User: Which surface of the target, a transposase IS200-like domain-containing protein, does this 69-residue minibinder cover?

Target: MPNGPRLLLENVCYHIITRGNQRQLVFKDLKDYQEYLDRLRKYKKKYDFLLYGYCLMPNHVHMVGEITPASNLSAFMRALLRSYTAYFNRKYKKEGHLWQGRFKSKIIIKDRYLFDCINYIEANPIKANMVNNIHEYKWSSYSERVLGETGKERIVNDLTMRDEGTVS

Starting binder: MPYTKDDLRRLYDEHRDEWYEFRRKYKERIGVSYDDDWDDDLELDNALFFIAKKYMGFDSYREFLEWDR

Backbone model:
Amino acid sequence: MPNGPRLLLENVCYHIITRGNQRQLVFKDLKDYQEYLDRLRKYKKKYDFLLYGYCLMPNHVHMVGEITPASNLSAFMRALLRSYTAYFNRKYKKEGHLWQGRFKSKIIIKDRYLFDCINYIEANPIKANMVNNIHEYKWSSYSERVLGETGKERIVNDLTMRDEGTVS
Amino acid sequence: MPYTKDDLRRLYDEHRDEWYEFRRKYKERIGVSYDDDWDDDLELDNALFFIAKKYMGFDSYREFLEWDR
């Protein structure tokens, strides 16, 4: 049935990865994590990026979300990364590129893989051998999404099942 | 500790099966079918820190990344 799946495919999700240049830390203290999240909150609103999961690792960031049209993904990411880079460079007296190249992204078929992708993202600190349990890492969406822990406004969008009346 | 980056590479070559066993157990524990291993550089970083933590006395990912620069 070609018509039904095509409507869903226009709302696909992106698994996004950014990493520090030359394996450098992109978050050095608590404030740095907070400053990134503040900018993520600002730019996701500006570009209508729906954020479903994230993990801020010391040297890289994972996110999964959706944005329409797909061309807005690059504009959103460029704004986010440039803003955080300006903060980081000013704070640490650095110049040049904080992030290695542009972002990497992989298309996710939302109704098949989104929850698995979120679980993978939030488990990254276990994979990296930093913690033994997901709840032990504060800088992932698990804190807000599962534990209800928010220090500021919520940043993660709800994962409620969509119907056509909700989306339109 | 007077370990070198050549020591890390040697230790990784000697013990990488332990990393793959840890990774296998991690995937079983998390119970997901999503395969996000499409970034080889991140996979290598995780493997190297696993070895460094176990055999070179690093306590934290931050400490390892600062040493490995």
């Amino acid at each position: 049935m070609p018509n039904g799946p095509r409507l869903l495919l226009e709302n696909v999700c992106y698994h996004i990865i950014t990493r520090g240049n030359q394996r450098q830390l992109v978050f050095k203290d608590l404030k740095d994590y907070q400053e990134y999240l503040d900018r993520l909150r600002k730019y996701k609103k500006k570009y209508d990026f729906l954020l479903y999961g994230y993990c801020l690792m010391p040297n890289h960031v994972h996110m999964v979300g959706e944005i329409t049209p797909a061309s807005n993904l690059s504009a959103f990411m460029r704004a986010l990364l440039r803003s955080y880079t300006a903060y980081f460079n000013r704070k640490y007296k650095k110049e040049g590129h904080l992030w290695q190249g542009r972002f990497k992204s992989k298309i996710i078929i939302k109704d098949r893989y989104l929850f698995d992708c979120i679980n993978y993202i939030e488990a990254n600190p276990i994979k990296a051998n930093m913690v033994n349990n997901i709840h032990e890492y504060k800088w992932s969406s698990y804190s807000e999404r599962v534990l209800g822990e928010t220090g500021k406004e919520r940043i993660v969008n709800d994962l409620t099942m969509r119907d056509e009346g909700t989306v339109s | 500790m007077p370990y070198t980056k050549d020591d890390l590479r040697r230790l990784y070559d000697e013990h990488r099966d332990e990393w793959y066993e840890f990774r296998r157990k991690y995937k079983e524990r998390i119970g997901v079918s999503y395969d996000d291993d499409w970034d080889d550089d991140l996979e290598l970083d995780n493997a190297l820190f696993f070895i460094a933590k176990k055999y070179m006395g690093f306590d934290s990912y931050r400490e390892f990344l600062e040493w490995d620069r």

Advisor: It covers the target helix running from Y113 to A128, a strand surface including H15, I17 and K104, and loops bearing R23, L25, P58 and N129. Every structure described here, and every gain, loss or unchanged result, is a computational estimate and not a measurement. Each variant places substitutions in the incumbent, the best binder so far, and is compared with it.

User: Tell me if F to S at position 22, with Y to M at position 34, compromises binding.

Advisor: Yes, predicted binding is severely compromised. In the incumbent, F22 rests against target N129, while Y34 hydrogen-bonds to target H15 and lies among I108, Y113 and Y120. The variant cannot be placed reliably, and the effects of removing the two rings cannot be separated.

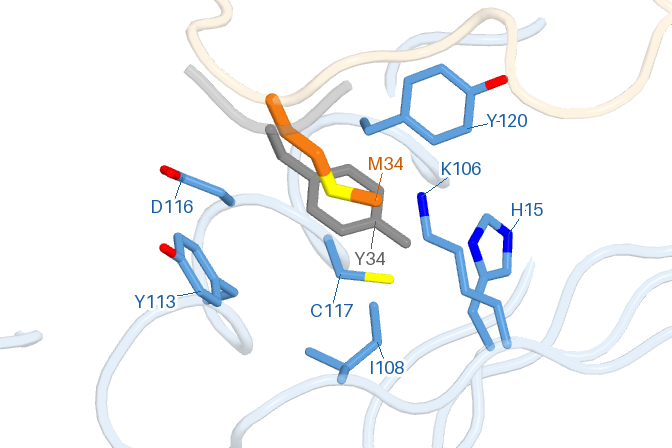
Y to M at position 34, old side chain gray and new orange, with target residues including H15, Y113 and Y120 in blue. These views use one predicted model apiece and draw its polar contacts as dashes; the description keeps to bonds found in a majority of the models.

User: Y to E at position 26, with R to Y at position 29, would impair recognition. True?

Advisor: True, recognition is predicted to suffer. Binder Y26 covers target A123, I126 and K127, and binder R29 hydrogen-bonds to target N132 and N133. No dependable complex emerges, but a carboxylate plausibly suits that largely nonpolar patch poorly.

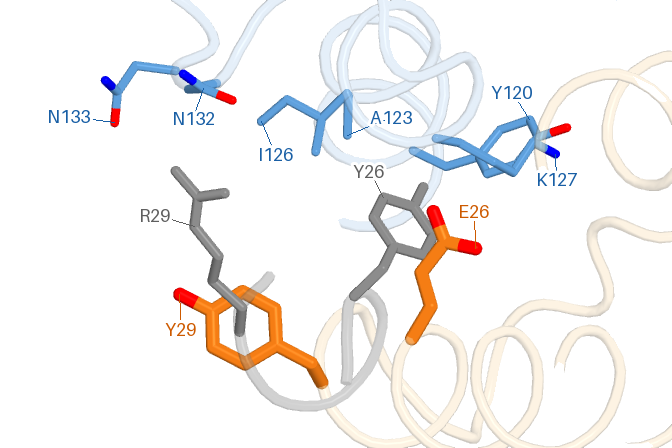
Y to E at position 26 and R to Y at position 29, near target A123, I126, N132 and N133.

User: What's the likely effect of Y to D at position 26 with L to T at position 65?

Advisor: Likely a large loss in binding, with no trustworthy bound structure. Binder L65 normally touches target L25 and N59. Both replacements are smaller and more polar, so nonpolar contact may suffer at two sites.

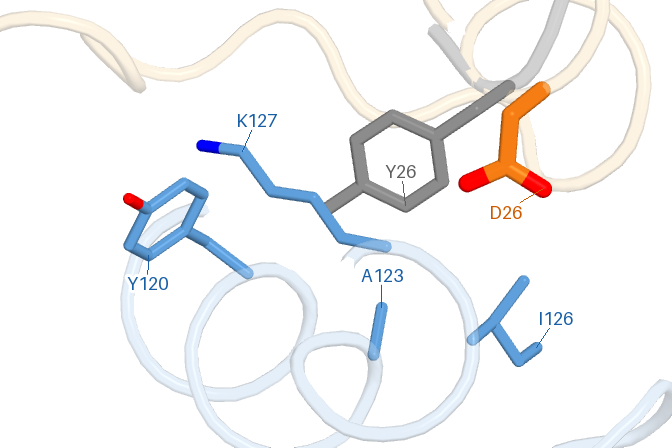
Y to D at position 26, beside target A123, I126 and K127.

User: Does F to E at position 22, with F to L at position 50, weaken the interaction?

Advisor: Yes, the modelled interaction weakens sharply. Binder F22 contacts target N129, which binder F50 only grazes, and the variant's placement is uncertain. Such modest contacts hardly explain the loss; the rings may also support the binder's own fold.

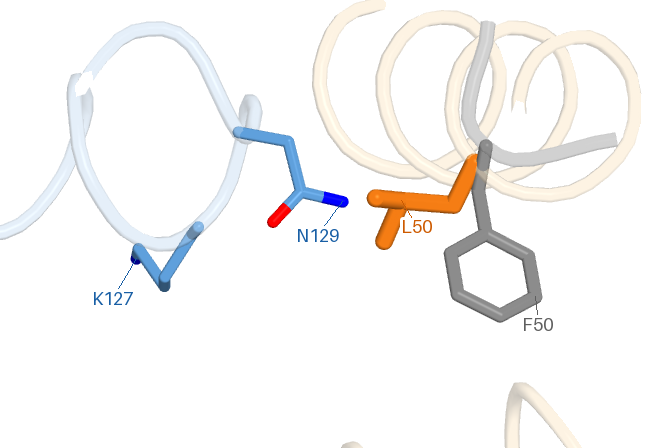
F to L at position 50, near target K127 and N129.

User: Suppose L to V at position 65 and R to I at position 69 were present. Would this be a poorer binder?

Advisor: No, it is predicted to be about as good. Valine keeps target L25 but no longer reaches N59. Isoleucine keeps target Q24 and removes a positive charge near target K94, while binder D45 loses its salt bridge to target R19. Small gains and losses may cancel, and the starting design remains the incumbent.

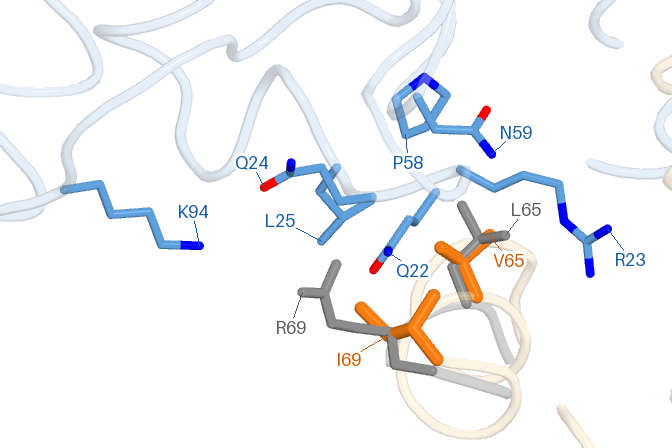
L to V at position 65 and R to I at position 69, with target Q24, L25, N59 and K94.

User: Is Y to F at position 26, with D to N at position 36, a gain or a loss?

Advisor: A predicted gain, and both substitutions carry forward. Without the hydroxyl, binder F26 keeps target A123, I126 and K127 and adds Y120. Binder N36 gives up a salt bridge to target K127 but forms a backbone hydrogen bond to Y120. A less polar ring may suit this helix face, though neither substitution is tested alone.

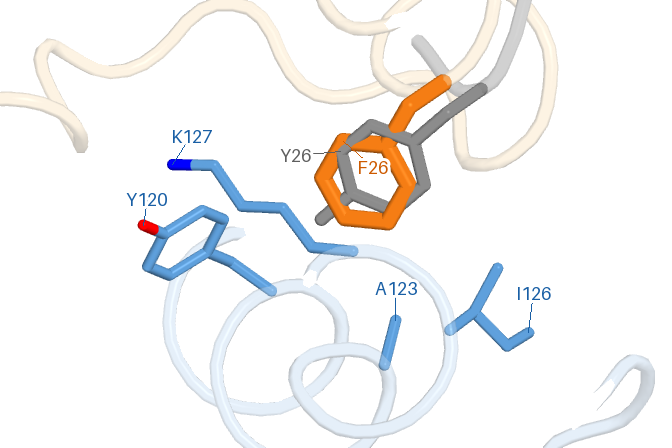
Y to F at position 26, against target Y120, A123, I126 and K127.

User: Tell me if F to I at position 22, with Y to R at position 61, compromises binding.

Advisor: Yes, computed binding falls steeply. Binder F22 now leans on target K127, and binder Y61 sits against target P58 and M130 while hydrogen-bonding to N59. The new contacts are uncertain, but arginine would bring charge to a rather greasy spot.

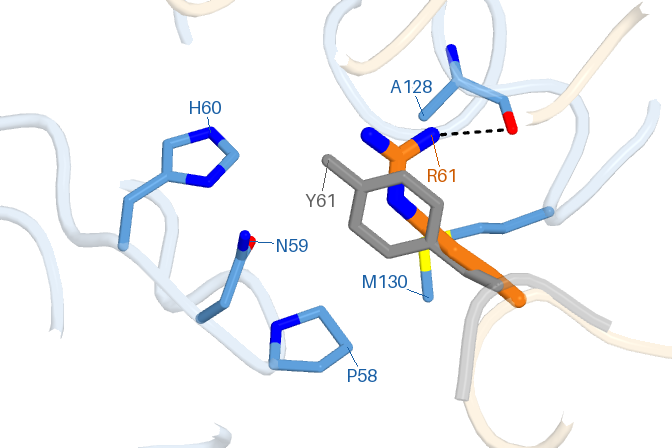
Y to R at position 61, near target P58, N59 and M130.

User: Y to I at position 34, with L to Y at position 48, would impair recognition. True?

Advisor: Not true; predicted recognition stays about level, and the incumbent stands. Binder I34 holds no consistent contact, giving up the tyrosine's hydrogen bond to target H15 and its packing around I108 and Y113. Either residue at binder position 48 only brushes target R23. The contacts do not explain why this costs so little.

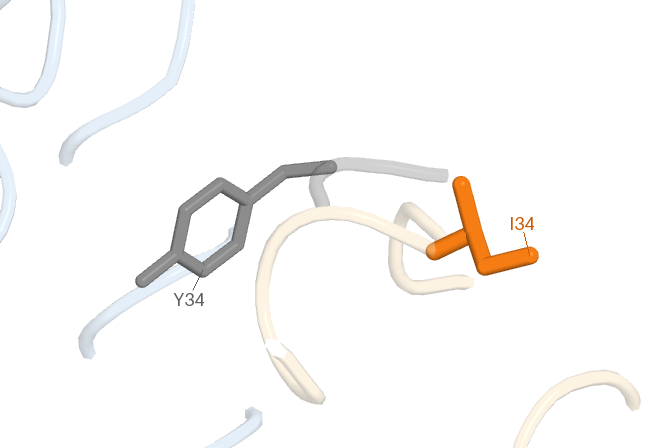
Y to I at position 34, with the old binder laid onto the new pose and no target residue close enough to draw.

User: What's the likely effect of I to F at position 30 with Y to F at position 34?

Advisor: Likely a gain in binding, and this variant becomes the incumbent. Binder F30 keeps target A123 and trades Y120 for I126 and I134. Binder F34 loses target H15 but retains I108, Y113, D116 and C117 and picks up Y120. Binder W38 also gains a backbone hydrogen bond to target K104. Together, the rings may cover the nonpolar surface more fully.

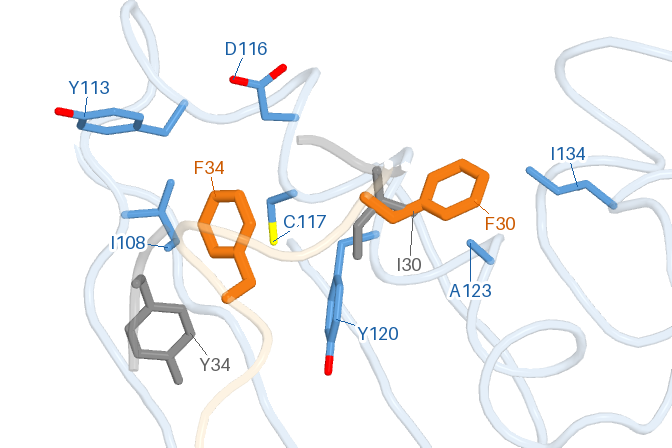
I to F at position 30 and Y to F at position 34, with target I108, Y113, Y120, A123 and I134.

User: Does N to D at position 36, with L to P at position 42, weaken the interaction?

Advisor: Yes, it is predicted to weaken greatly, leaving no reliable docking. Binder N36 scarcely reaches target K106, whereas binder L42 lies against target R19 and H60. Proline is the likelier cause, since it tends to disrupt helices and the starting design already accommodates D36.

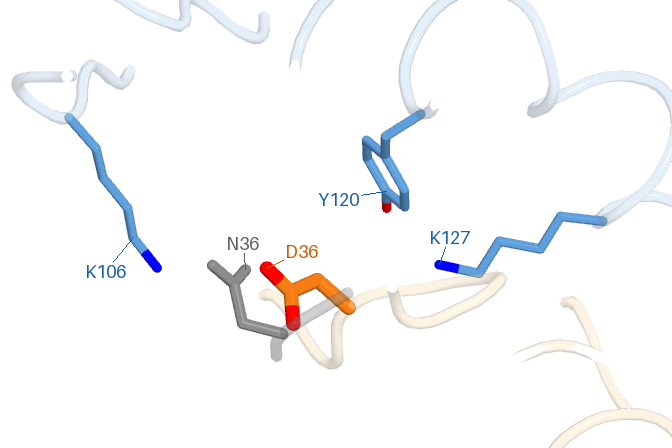
N to D at position 36, overlaid on the earlier pose near target K106, Y120 and K127.

User: Suppose F to H at position 26 and D to L at position 45 were present. Would this be a poorer binder?

Advisor: Yes, a poorer one is expected. Histidine retains target A123, I126 and K127 but loses Y120. Leucine still touches target R23, without the aspartate's salt bridge to it or hydrogen bond to target N59. Both reduced packing and lost charge pairing could contribute.

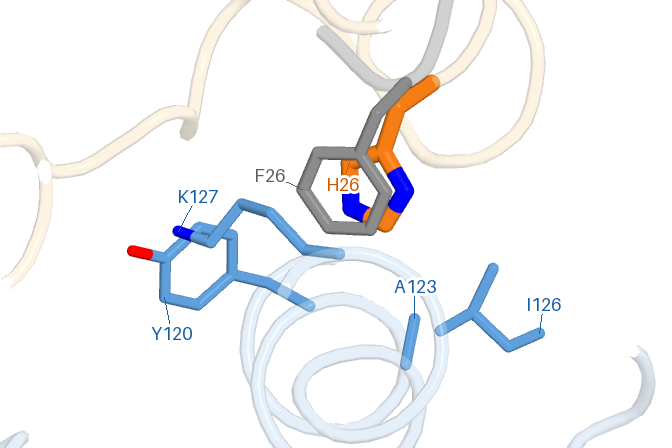
F to H at position 26, beside target Y120, A123, I126 and K127.

User: In your view, is F to E at position 49, with F to K at position 50, a gain or a loss?

Advisor: A large predicted loss. Binder F49 rests on target N129, with binder F50 at the fringe of that contact. The variant finds no convincing placement; swapping neighbouring rings for charges may disturb both the interface and the packing of the binder's helices.

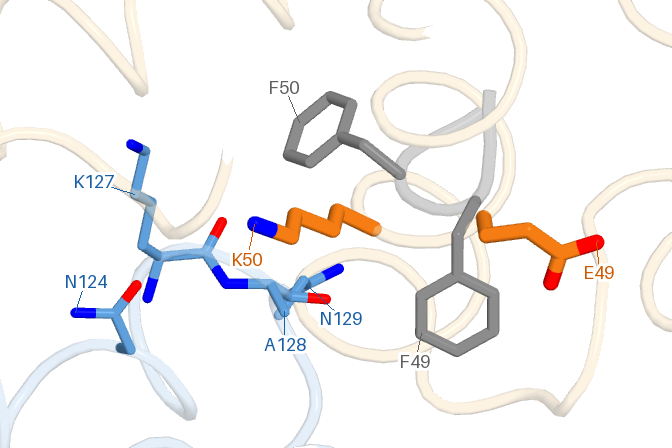
F to E at position 49 and F to K at position 50, overlaid on the earlier pose near target A128 and N129.

User: Tell me if F to R at position 26, with F to V at position 50, compromises binding.

Advisor: Yes, modelled binding is badly compromised, and the bound arrangement is unclear. The binder loses the ring covering target Y120, A123, I126 and K127, along with the one skimming N129. Charge of either sign seems unwelcome at position 26, although the valine may share responsibility.

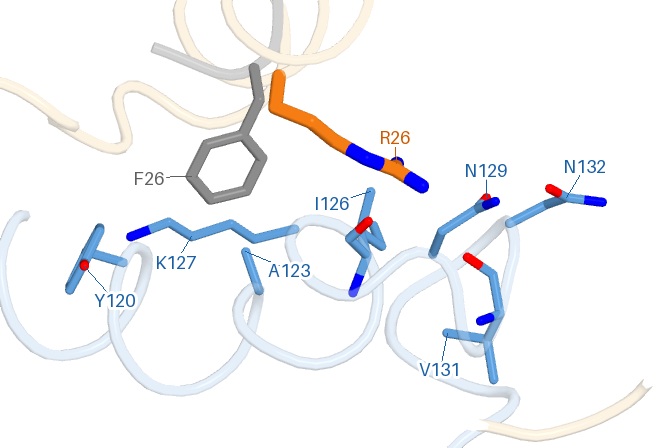
F to R at position 26, overlaid on the earlier pose beside target Y120, A123, I126 and K127.

User: F to Y at position 30, with D to W at position 41, would impair recognition. True?

Advisor: True, a severe impairment is predicted. Binder F30 nestles among target A123, I126 and I134, where a hydroxyl might lack a partner. Tryptophan cannot replace the salt bridge from binder D41 to target R19. Without a dependable structure, either explanation remains possible.

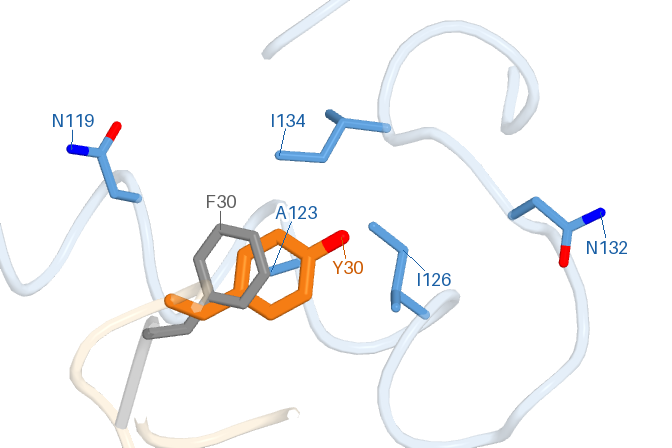
F to Y at position 30, overlaid on the earlier pose near target A123, I126 and I134.

User: What's the likely effect of N to D at position 36 with R to A at position 62?

Advisor: Likely a gain in binding, and both enter the incumbent. The restored D36 contacts target Y120 and forms a salt bridge with K127. Binder A62 keeps target L25 but gives up the contact and backbone hydrogen bond with K28. Both substitutions make the binder more negative, which may suit a site rich in lysine and arginine.

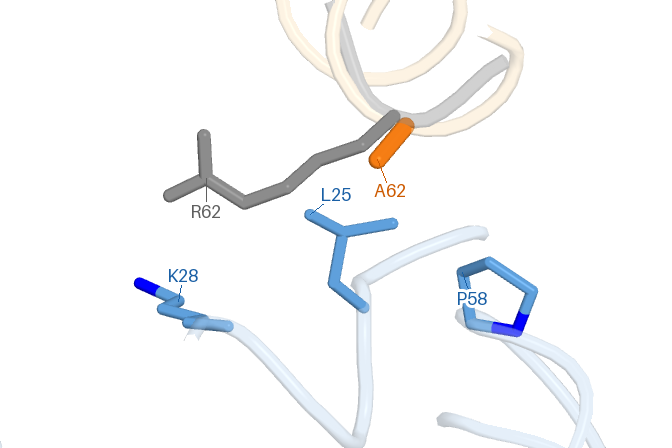
R to A at position 62, with target L25, K28 and P58.

User: Does F to M at position 49, with Y to T at position 61, weaken the interaction?

Advisor: Yes, the computed interaction is far weaker. In the incumbent, F49 meets target N129, and Y61 spans target P58, A128 and M130. The variant's contacts cannot be assigned, but threonine may be too short and polar for that patch, and methionine lacks a flat ring.

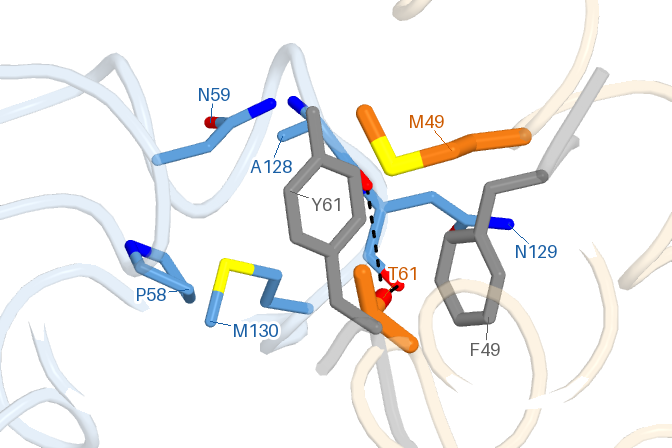
F to M at position 49 and Y to T at position 61, near target P58, A128, N129 and M130.

User: Suppose S to L at position 33 and Y to L at position 61 were present. Would this be a poorer binder?

Advisor: No, it is expected to be about as good, so the incumbent stays. Binder L33 touches target Y113 as serine does. Binder L61 keeps target P58 and M130 but loses A128, and the salt bridge from binder D36 to target K127 disappears. A sizeable nonpolar side chain may suffice at position 61.

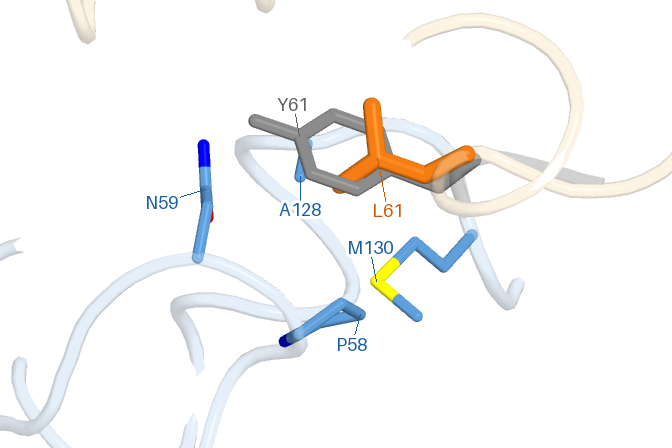
Y to L at position 61, beside target P58, A128 and M130.

User: Is L to Q at position 42, with Y to Q at position 61, a gain or a loss?

Advisor: A large loss, by prediction. Binder Q42 hydrogen-bonds to target H60 but leaves R19, and binder Q61 retains only target M130. Salt bridges from binder D39 to target K104 and binder D41 to target R19 also vanish. The new hydrogen bond apparently cannot offset the lost packing and charge pairing.

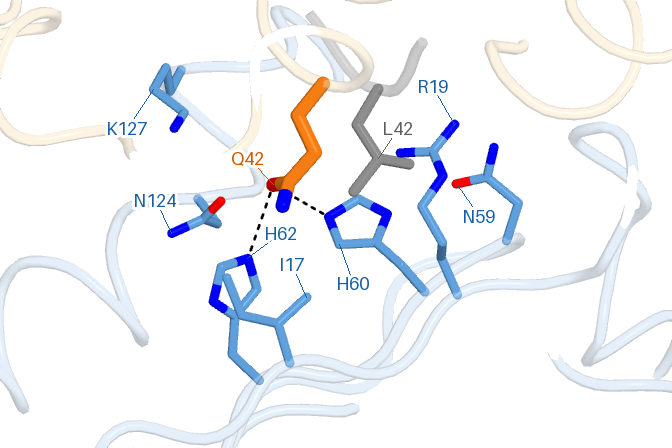
L to Q at position 42, with target I17, R19 and H60.

User: Which design ranks best overall?

Advisor: The one carrying Y to F at position 26, I to F at position 30, Y to F at position 34 and R to A at position 62, with position 36 back to aspartate. Its predicted binding is far better than the start's, and its interface is modelled with confidence.

Its sequence: MPYTKDDLRRLYDEHRDEWYEFRRKFKERFGVSFDDDWDDDLELDNALFFIAKKYMGFDSYAEFLEWDR

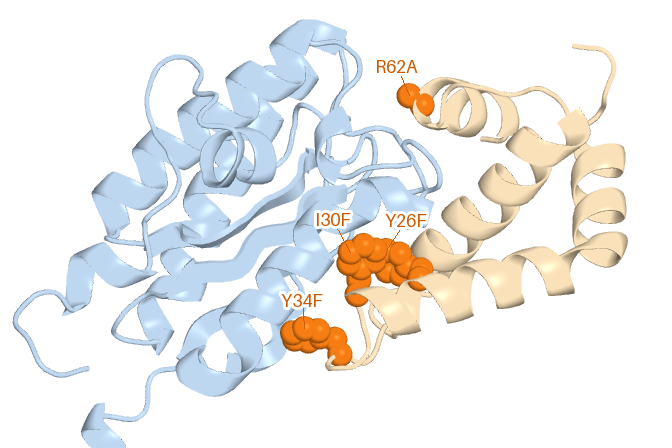
The whole final complex, target pale blue and binder pale orange, with side chains that differ from the start as orange spheres.

User: What does this target want from a binder?

Advisor: The predictions favor phenylalanines at binder positions 26, 30 and 34 along the target helix, although 34 appears more forgiving. They also favor leucine at 42 against target R19 and H60, and tyrosine or leucine at 61 against target P58 and M130. Binder W38 covers the target's strands, though no variant tests it. Around this packing, binder acids meet target bases: D36 and E43 with K127, D39 and D41 with R19, and D45 and D68 with R23.

Because substitutions come in pairs, these preferences are inferences. With that caution, the predictions favor keeping binder F22, F49 and F50, and avoiding charge at 26, a hydroxyl at 30, proline or glutamine at 42, arginine, threonine or glutamine at 61, and loss of the acids at 41 and 45.